The surface covered by the starting binder, on a DUF305 domain-containing protein from Actinomycetes, combined two helical stretches with a loop rich in histidine. It offered small nonpolar side chains to pack against, together with several acidic groups. The binder was a helical minibinder of 83 residues. All structures and binding effects described here were computed, and none was measured.

Target sequence: MTALLLVGLLAACQQGPPPPPPPSPATTSQTGYGPTERAFVELAISTGEQAVKLVGLTGRDDLKRNRATELTELRKLLDAPYADNHAGHDMPGMPTDAEIALAATSEEARDQFVRAHLTESLEVLRSAKQAITHPPTAAVVELMERHRTEELAAG

Starting binder sequence: SEAVERGLAEERRTVAKLIQIFGMFFDEIDQLKAYARAVGEANGGLKAAADQVLRILDEIEEAFDKVYYKAMKDQFQKLRALN

Here is the predicted structure of the unmutated complex.
Amino acid sequence: MTALLLVGLLAACQQGPPPPPPPSPATTSQTGYGPTERAFVELAISTGEQAVKLVGLTGRDDLKRNRATELTELRKLLDAPYADNHAGHDMPGMPTDAEIALAATSEEARDQFVRAHLTESLEVLRSAKQAITHPPTAAVVELMERHRTEELAAG
Amino acid sequence: SEAVERGLAEERRTVAKLIQIFGMFFDEIDQLKAYARAVGEANGGLKAAADQVLRILDEIEEAFDKVYYKAMKDQFQKLRALN
Repeated sequence: MTALLLVGLLAACQQGPPPPPPPSPATTSQTGYGPTERAFVELAISTGEQAVKLVGLTGRDDLKRNRATELTELRKLLDAPYADNHAGHDMPGMPTDAEIALAATSEEARDQFVRAHLTESLEVLRSAKQAITHPPTAAVVELMERHRTEELAAG
Repeated sequence: SEAVERGLAEERRTVAKLIQIFGMFFDEIDQLKAYARAVGEANGGLKAAADQVLRILDEIEEAFDKVYYKAMKDQFQKLRALN
């Protein structure tokens, strides 16, 4: 898909030799903060913002503290202003507004949604770990993974 | 079991690739938007065409968001089946 779009743009200019590749942004280096890290960090912030609303309904100080710490660390990684365009999507591990509303009136639903958040976001983190090469971002992924593991063991 | 562990590792690699691919797509779309905006600002006669390109790019980005979220959701259904 991406190659087809790029070929289409280059086809408009193919009357001469192929143009040199554009210089890569500094954030796309093998050890730098690049598009992969940005996509993960924005997804993680959206998930965390929704998670704060859900865990706020619990009596679990560990969940509240850990989500807040994670959001602080994730926001330090941002290289551009973040707009929350992901709220309202049904992403694994991200509590929806409907789930949060039900959790406010049902302890059983709340506990179910908390467990789904913990288990599903842990799998997102384990998957993202394989894609992240920027060391500060990887450190935050590992921190969040440890939090999920501790939180599931406590619960 | 070994078959479950191999299946989980394979599905995690697929999710990792989804993050990488869609990160690249969103970055490419942002670069195209920046170019279209610059063209319209530099060439008043091209402003209307540049604005139309920007609107098309916004529609493509929204469509990619939907595909990304559905692909992630589908992969996690597979991961749940392995657990």

At the outset, the binder's first helix lay against target Pro35, Thr36 and the stretch from Glu123 to Ala131. Its second helix met the target loop from His86 to Pro92, along with Glu120 and Glu123. Each trial made one substitution in the parent sequence, meaning the best design up to that point, and was judged against it.

The first trial, F22N, replaced a phenylalanine in the binder's first helix that had no stable contact with the target. Where F22N was made, the binder's predicted affinity climbed, and the variant became the parent sequence. Asn22 only grazed target Ala39, but the binder shifted: its Leu32 and Tyr35 reached target Val7 and Ala11, while its Ala16 left Gln130 and Ala131. Removing the bulky ring may have let the helix settle more favorably.

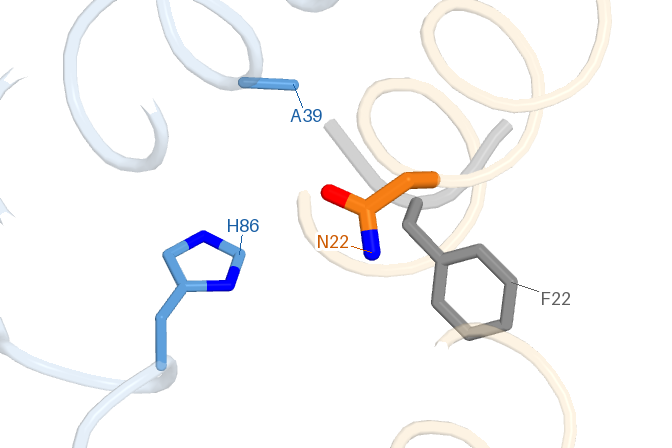
F22N is shown with target Ala39 and His86, with the old side chain in gray, the new one in orange and the target's residues in blue. The close-ups each come from a single predicted structure, whose polar contacts are dashed; a bond that most other predictions lack is treated as absent in the text.

In the second helix, I60S exchanged an isoleucine that lightly touched target Ala3 for a small polar residue. Predicted binding after I60S was the same, and the parent sequence was kept. Ser60 still brushed Ala3, and binder Lys73 gained contact with target Pro92. So light a contact at position 60 probably contributed little.

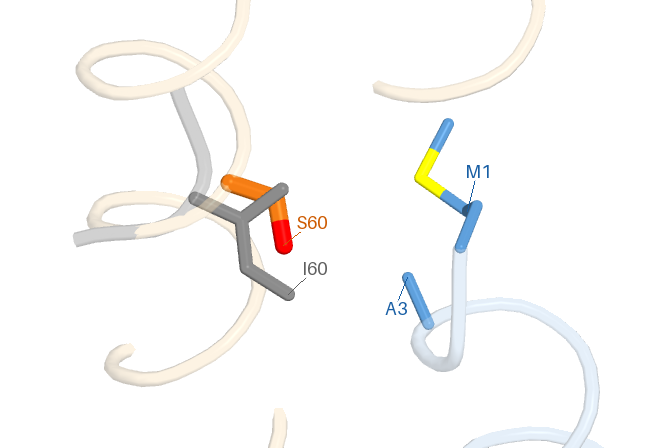
I60S is shown with target Met1 and Ala3.

R13T shortened a first-helix arginine that just reached target Gln130. The modelled interaction between the target and the R13T variant was unaffected, so Arg13 stayed. Thr13 formed a hydrogen bond to Gln130, which may have done little more than replace bonds to water.

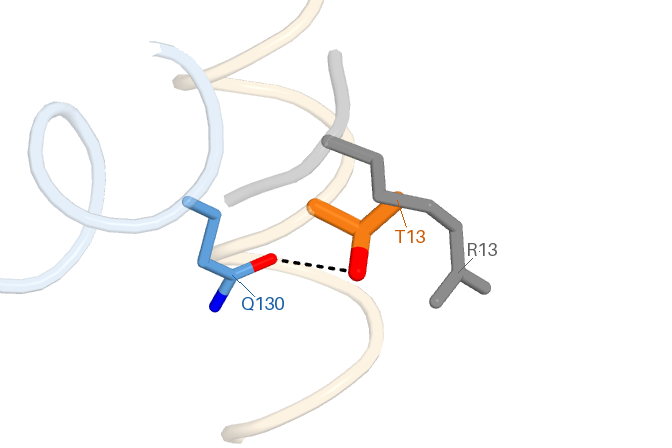
R13T appears beside target Gln130.

R13A cut the same arginine, with its marginal contact to target Gln130, back to a methyl group. Where R13A was made, computed affinity was preserved, and the parent sequence did not change. Ala13 also grazed Gln130, suggesting that the long charged side chain was dispensable.

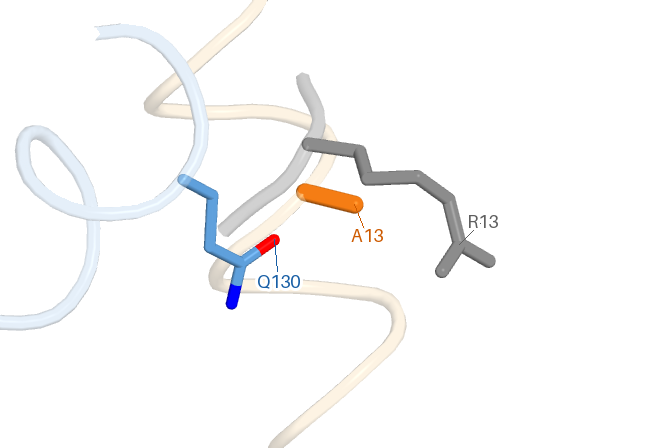
R13A appears beside target Gln130.

R13K kept the positive charge near target Gln130 but placed it on a lysine. Binding after R13K was predicted to be the same, and Arg13 was again retained. Lys13 made a similarly faint contact. Taken together, the substitutions here pointed to a tolerant position at the rim of the interface.

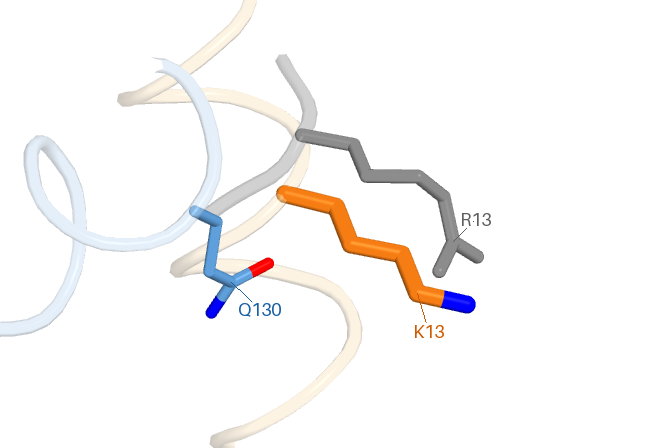
R13K appears beside target Gln130.

D30E lengthened a first-helix aspartate that formed a salt bridge with target Arg38. The computed interaction between the target and the D30E variant was unaffected, and the substitution was not adopted. Glu30 found no lasting partner, and binder Leu32 and Tyr35 came away from target Val7 and Ala11. The salt bridge apparently mattered little.

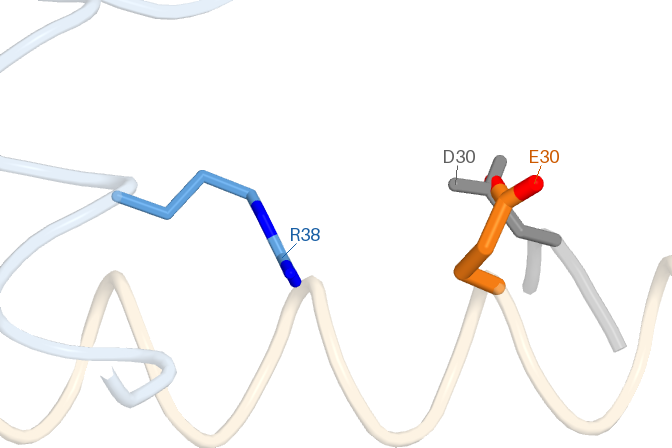
D30E is drawn with target Arg38.

V15T swapped a methyl group for a hydroxyl on a first-helix valine that rested against target Ser127. Where V15T was made, predicted affinity slipped, so Val15 remained. Thr15 still met Ser127, but binder Arg12 lost that residue, Phe76 lost target Val124, and Arg80 lost its salt bridge to target Glu120. New contacts from binder Ala16 and Leu79 to target Gln130 and Glu123 did not make up the difference. Since threonine and valine are similar in shape, the added polarity was the likely cause.

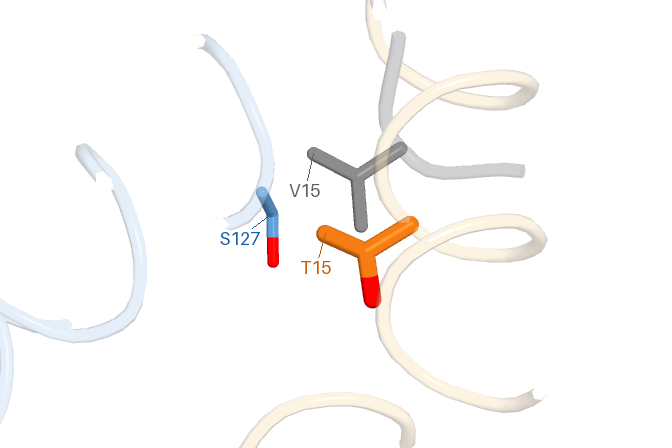
V15T is drawn with target Ser127.

Y69F removed the hydroxyl from a second-helix tyrosine that lay against target His86, His89 and Met91. Modelled binding after Y69F was the same, and the parent sequence kept Tyr69. Phe69 held the same partners. Binder Asp65 and Lys73 picked up target His89 and Pro92, while binder Tyr35 left target Ala11. The aromatic ring seemed sufficient for packing against this loop.

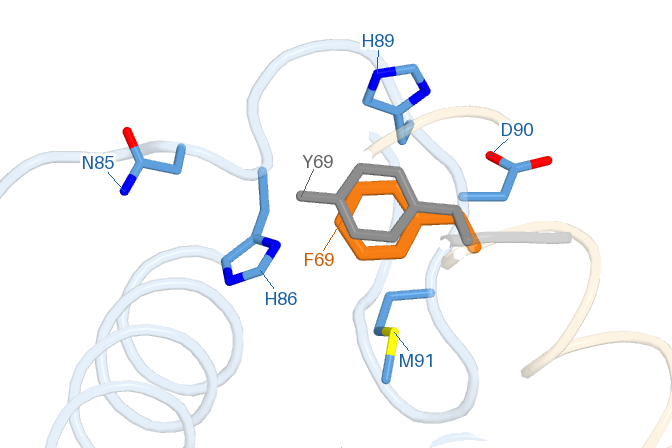
Y69F is shown among target Asn85, His86, His89, Asp90 and Met91.

E11F put an aromatic ring in place of a first-helix glutamate that had no consistent target contact. The predicted interaction between the target and the E11F variant benefited, and the parent sequence became E11F/F22N. Phe11 and binder Leu79 both packed against target Glu123, although binder Leu32 and Tyr35 lost target Val7 and Ala11. The gain may have come from the added packing, from removing a negative charge near an acidic surface, or from both.

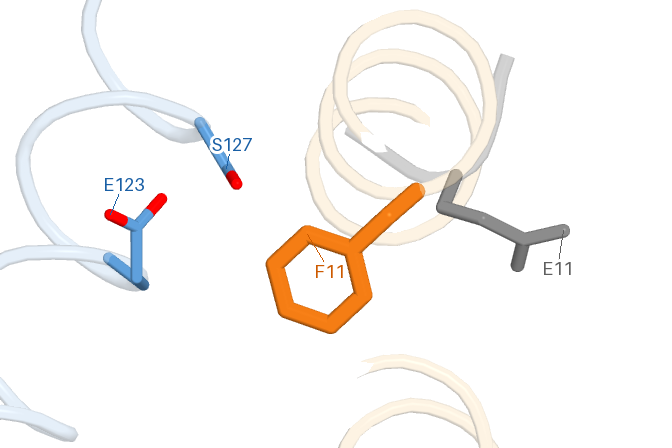
E11F is shown with target Glu123 and Ser127.

M24I replaced a first-helix methionine that skimmed target Pro35. Where M24I was made, expected affinity was preserved, and Met24 stayed. Ile24 touched Pro35 just as lightly, so side-chain shape probably counted for little there.

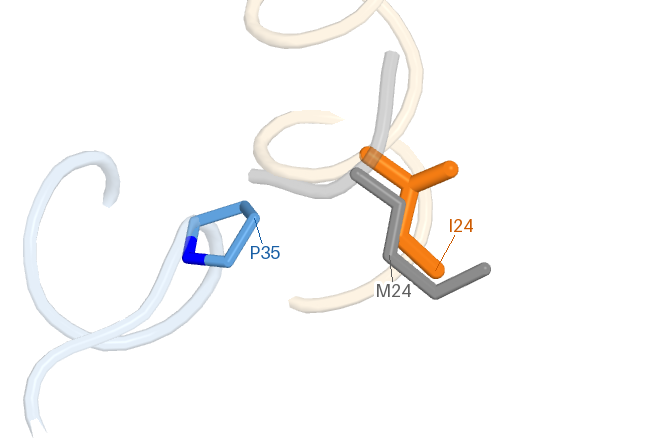
M24I appears next to target Pro35.

V15N introduced an amide in place of the valine that packed against target Ser127. Binding after V15N was predicted to be weaker, and the substitution was dropped. Asn15 hardly reached Ser127, and binder Arg12 again lost it, while binder Ile19 gained it and Ala16 met target Gln130. Both polar replacements had fared worse than valine, suggesting a preference for a nonpolar side chain even opposite a serine.

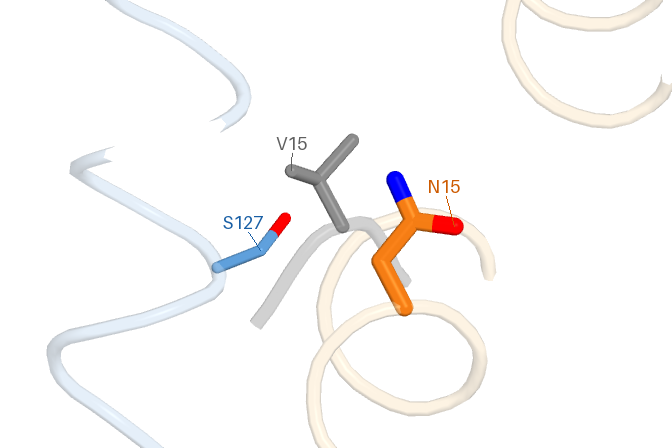
V15N appears next to target Ser127.

V53T added polarity to a second-helix position where valine sat against target Leu6. The modelled interaction between the target and the V53T variant was unaffected, leaving the parent sequence as it was. Thr53 had no persistent target contact, which implied that this packing against Leu6 was not essential.

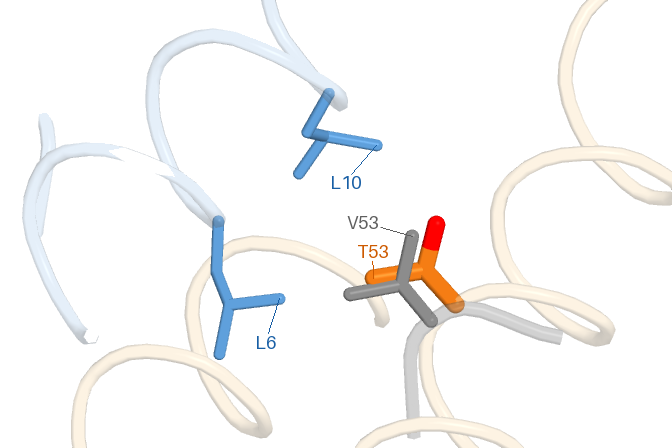
V53T is drawn with target Leu6 and Leu10.

V53I enlarged the same valine, next to target Leu6, by one carbon. Where V53I was made, predicted affinity was preserved, and Val53 was retained. Ile53 reached both Leu6 and Leu10 of the target. Neither less packing nor more had mattered, so the position seemed to bear little of the load.

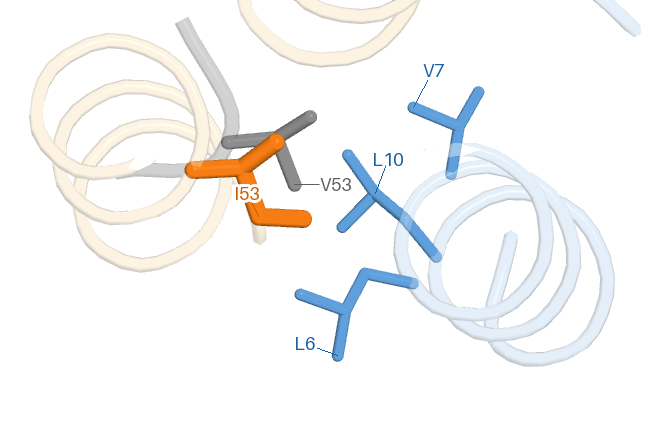
V53I is drawn with target Leu6, Val7 and Leu10.

Q31L replaced a first-helix glutamine in glancing contact with target Ser24, Pro25 and Ala26. Computed binding after Q31L was the same, and the substitution was not carried forward. Leu31 instead brushed target Pro22 and Pro23, probably burying too little surface for its hydrophobicity to help.

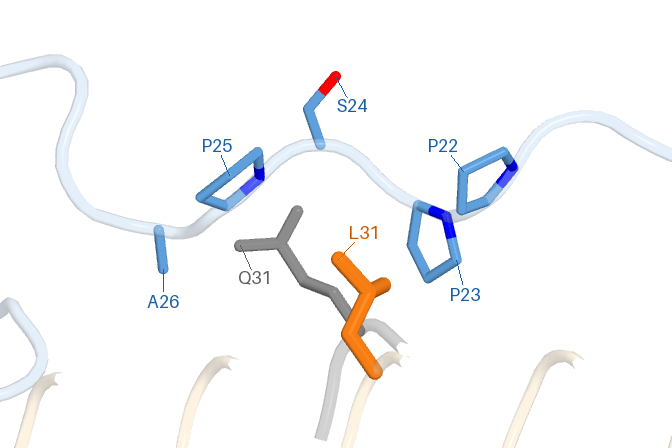
Q31L is shown with the target stretch from Pro22 to Ala26.

F76K placed a lysine in the second helix, where phenylalanine had packed against target Pro92, Glu120, Glu123 and Val124. The interaction between the target and the F76K variant was predicted to benefit, making E11F/F22N/F76K the parent sequence. Lys76 lay along target Asp90, Met91 and Pro92 and formed a salt bridge with Asp90. Binder Phe11 now reached target Pro92 and Val124, and binder Leu8 met target Glu123. The positive charge plausibly suited this acidic region, while Phe11 took over some of the old ring's packing. F76K was not tested without Phe11, so its benefit may have depended on that residue.

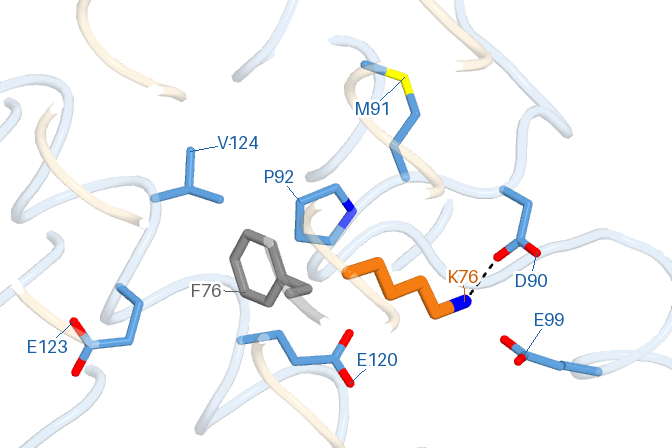
F76K is shown among target Asp90, Met91, Pro92, Glu99, Glu120, Glu123 and Val124.

K73Y replaced a second-helix lysine that both packed against target Asp90 and paired with its charge. Where K73Y was made, modelled affinity was preserved, and Lys73 stayed. Tyr73 kept the packing without the salt bridge, while binder Leu32 lost target Leu4 and Val7, and binder Tyr35 lost target Pro19. Binder Lys76 may have been a sufficient partner for Asp90.

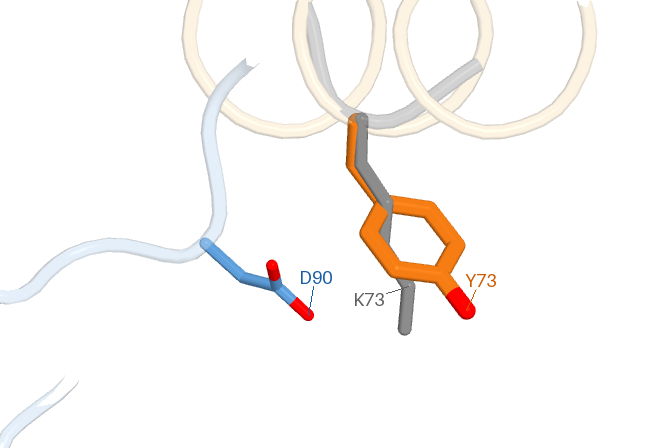
K73Y appears beside target Asp90.

M72E introduced an acid at a second-helix methionine that nestled against target Met91 and Pro92. Predicted binding after M72E was weaker, and Met72 was kept. Glu72 hydrogen-bonded to target His89 and packed against His89 and Met91, but no longer against Pro92. Elsewhere, binder Phe26, Gln31 and Tyr35 found new partners, while the losses included the contact between binder Phe11 and target Val124. A negative charge on a nonpolar patch close to target Asp90 probably cost more than the hydrogen bond returned.

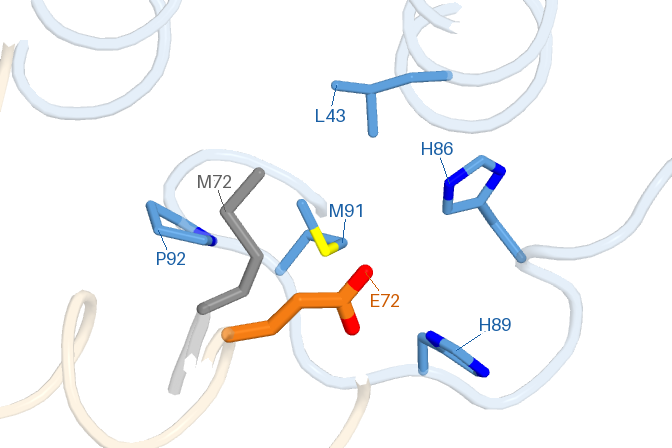
M72E is drawn with target Leu43, His86, His89, Met91 and Pro92.

The best design overall was E11F/F22N/F76K, which was predicted to bind far better than the starting sequence and had a confidently modelled interface.

Final binder sequence: SEAVERGLAEFRRTVAKLIQINGMFFDEIDQLKAYARAVGEANGGLKAAADQVLRILDEIEEAFDKVYYKAMKDQKQKLRALN

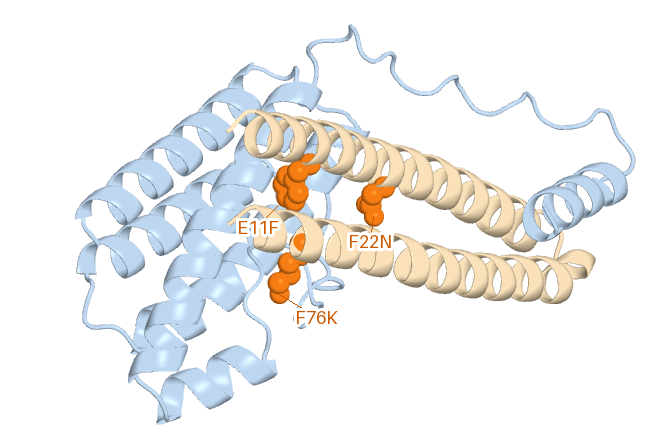
The whole final complex is shown with the target in pale blue, the binder in pale orange and the side chains of E11F/F22N/F76K as orange spheres.

The predictions favored a binder that engaged both the target loop from His86 to Pro92 and the target helix from Glu120 to Ala131. On the binder, that meant an aromatic residue at position 11 against target Pro92, Glu123 and Val124, a nonpolar valine at 15 against Ser127, methionine at 72 against Met91 and Pro92, and a positively charged lysine at 76 beside Asp90. They also favored asparagine over the bulkier phenylalanine at 22, apparently through the way the binder sat. Binder positions 13, 24, 30, 31, 53, 60 and 73 tolerated the substitutions tried, and either tyrosine or phenylalanine served at 69. The changes to avoid, by these predictions, were a polar side chain at 15 and an acid at 72, even when the latter brought a new hydrogen bond.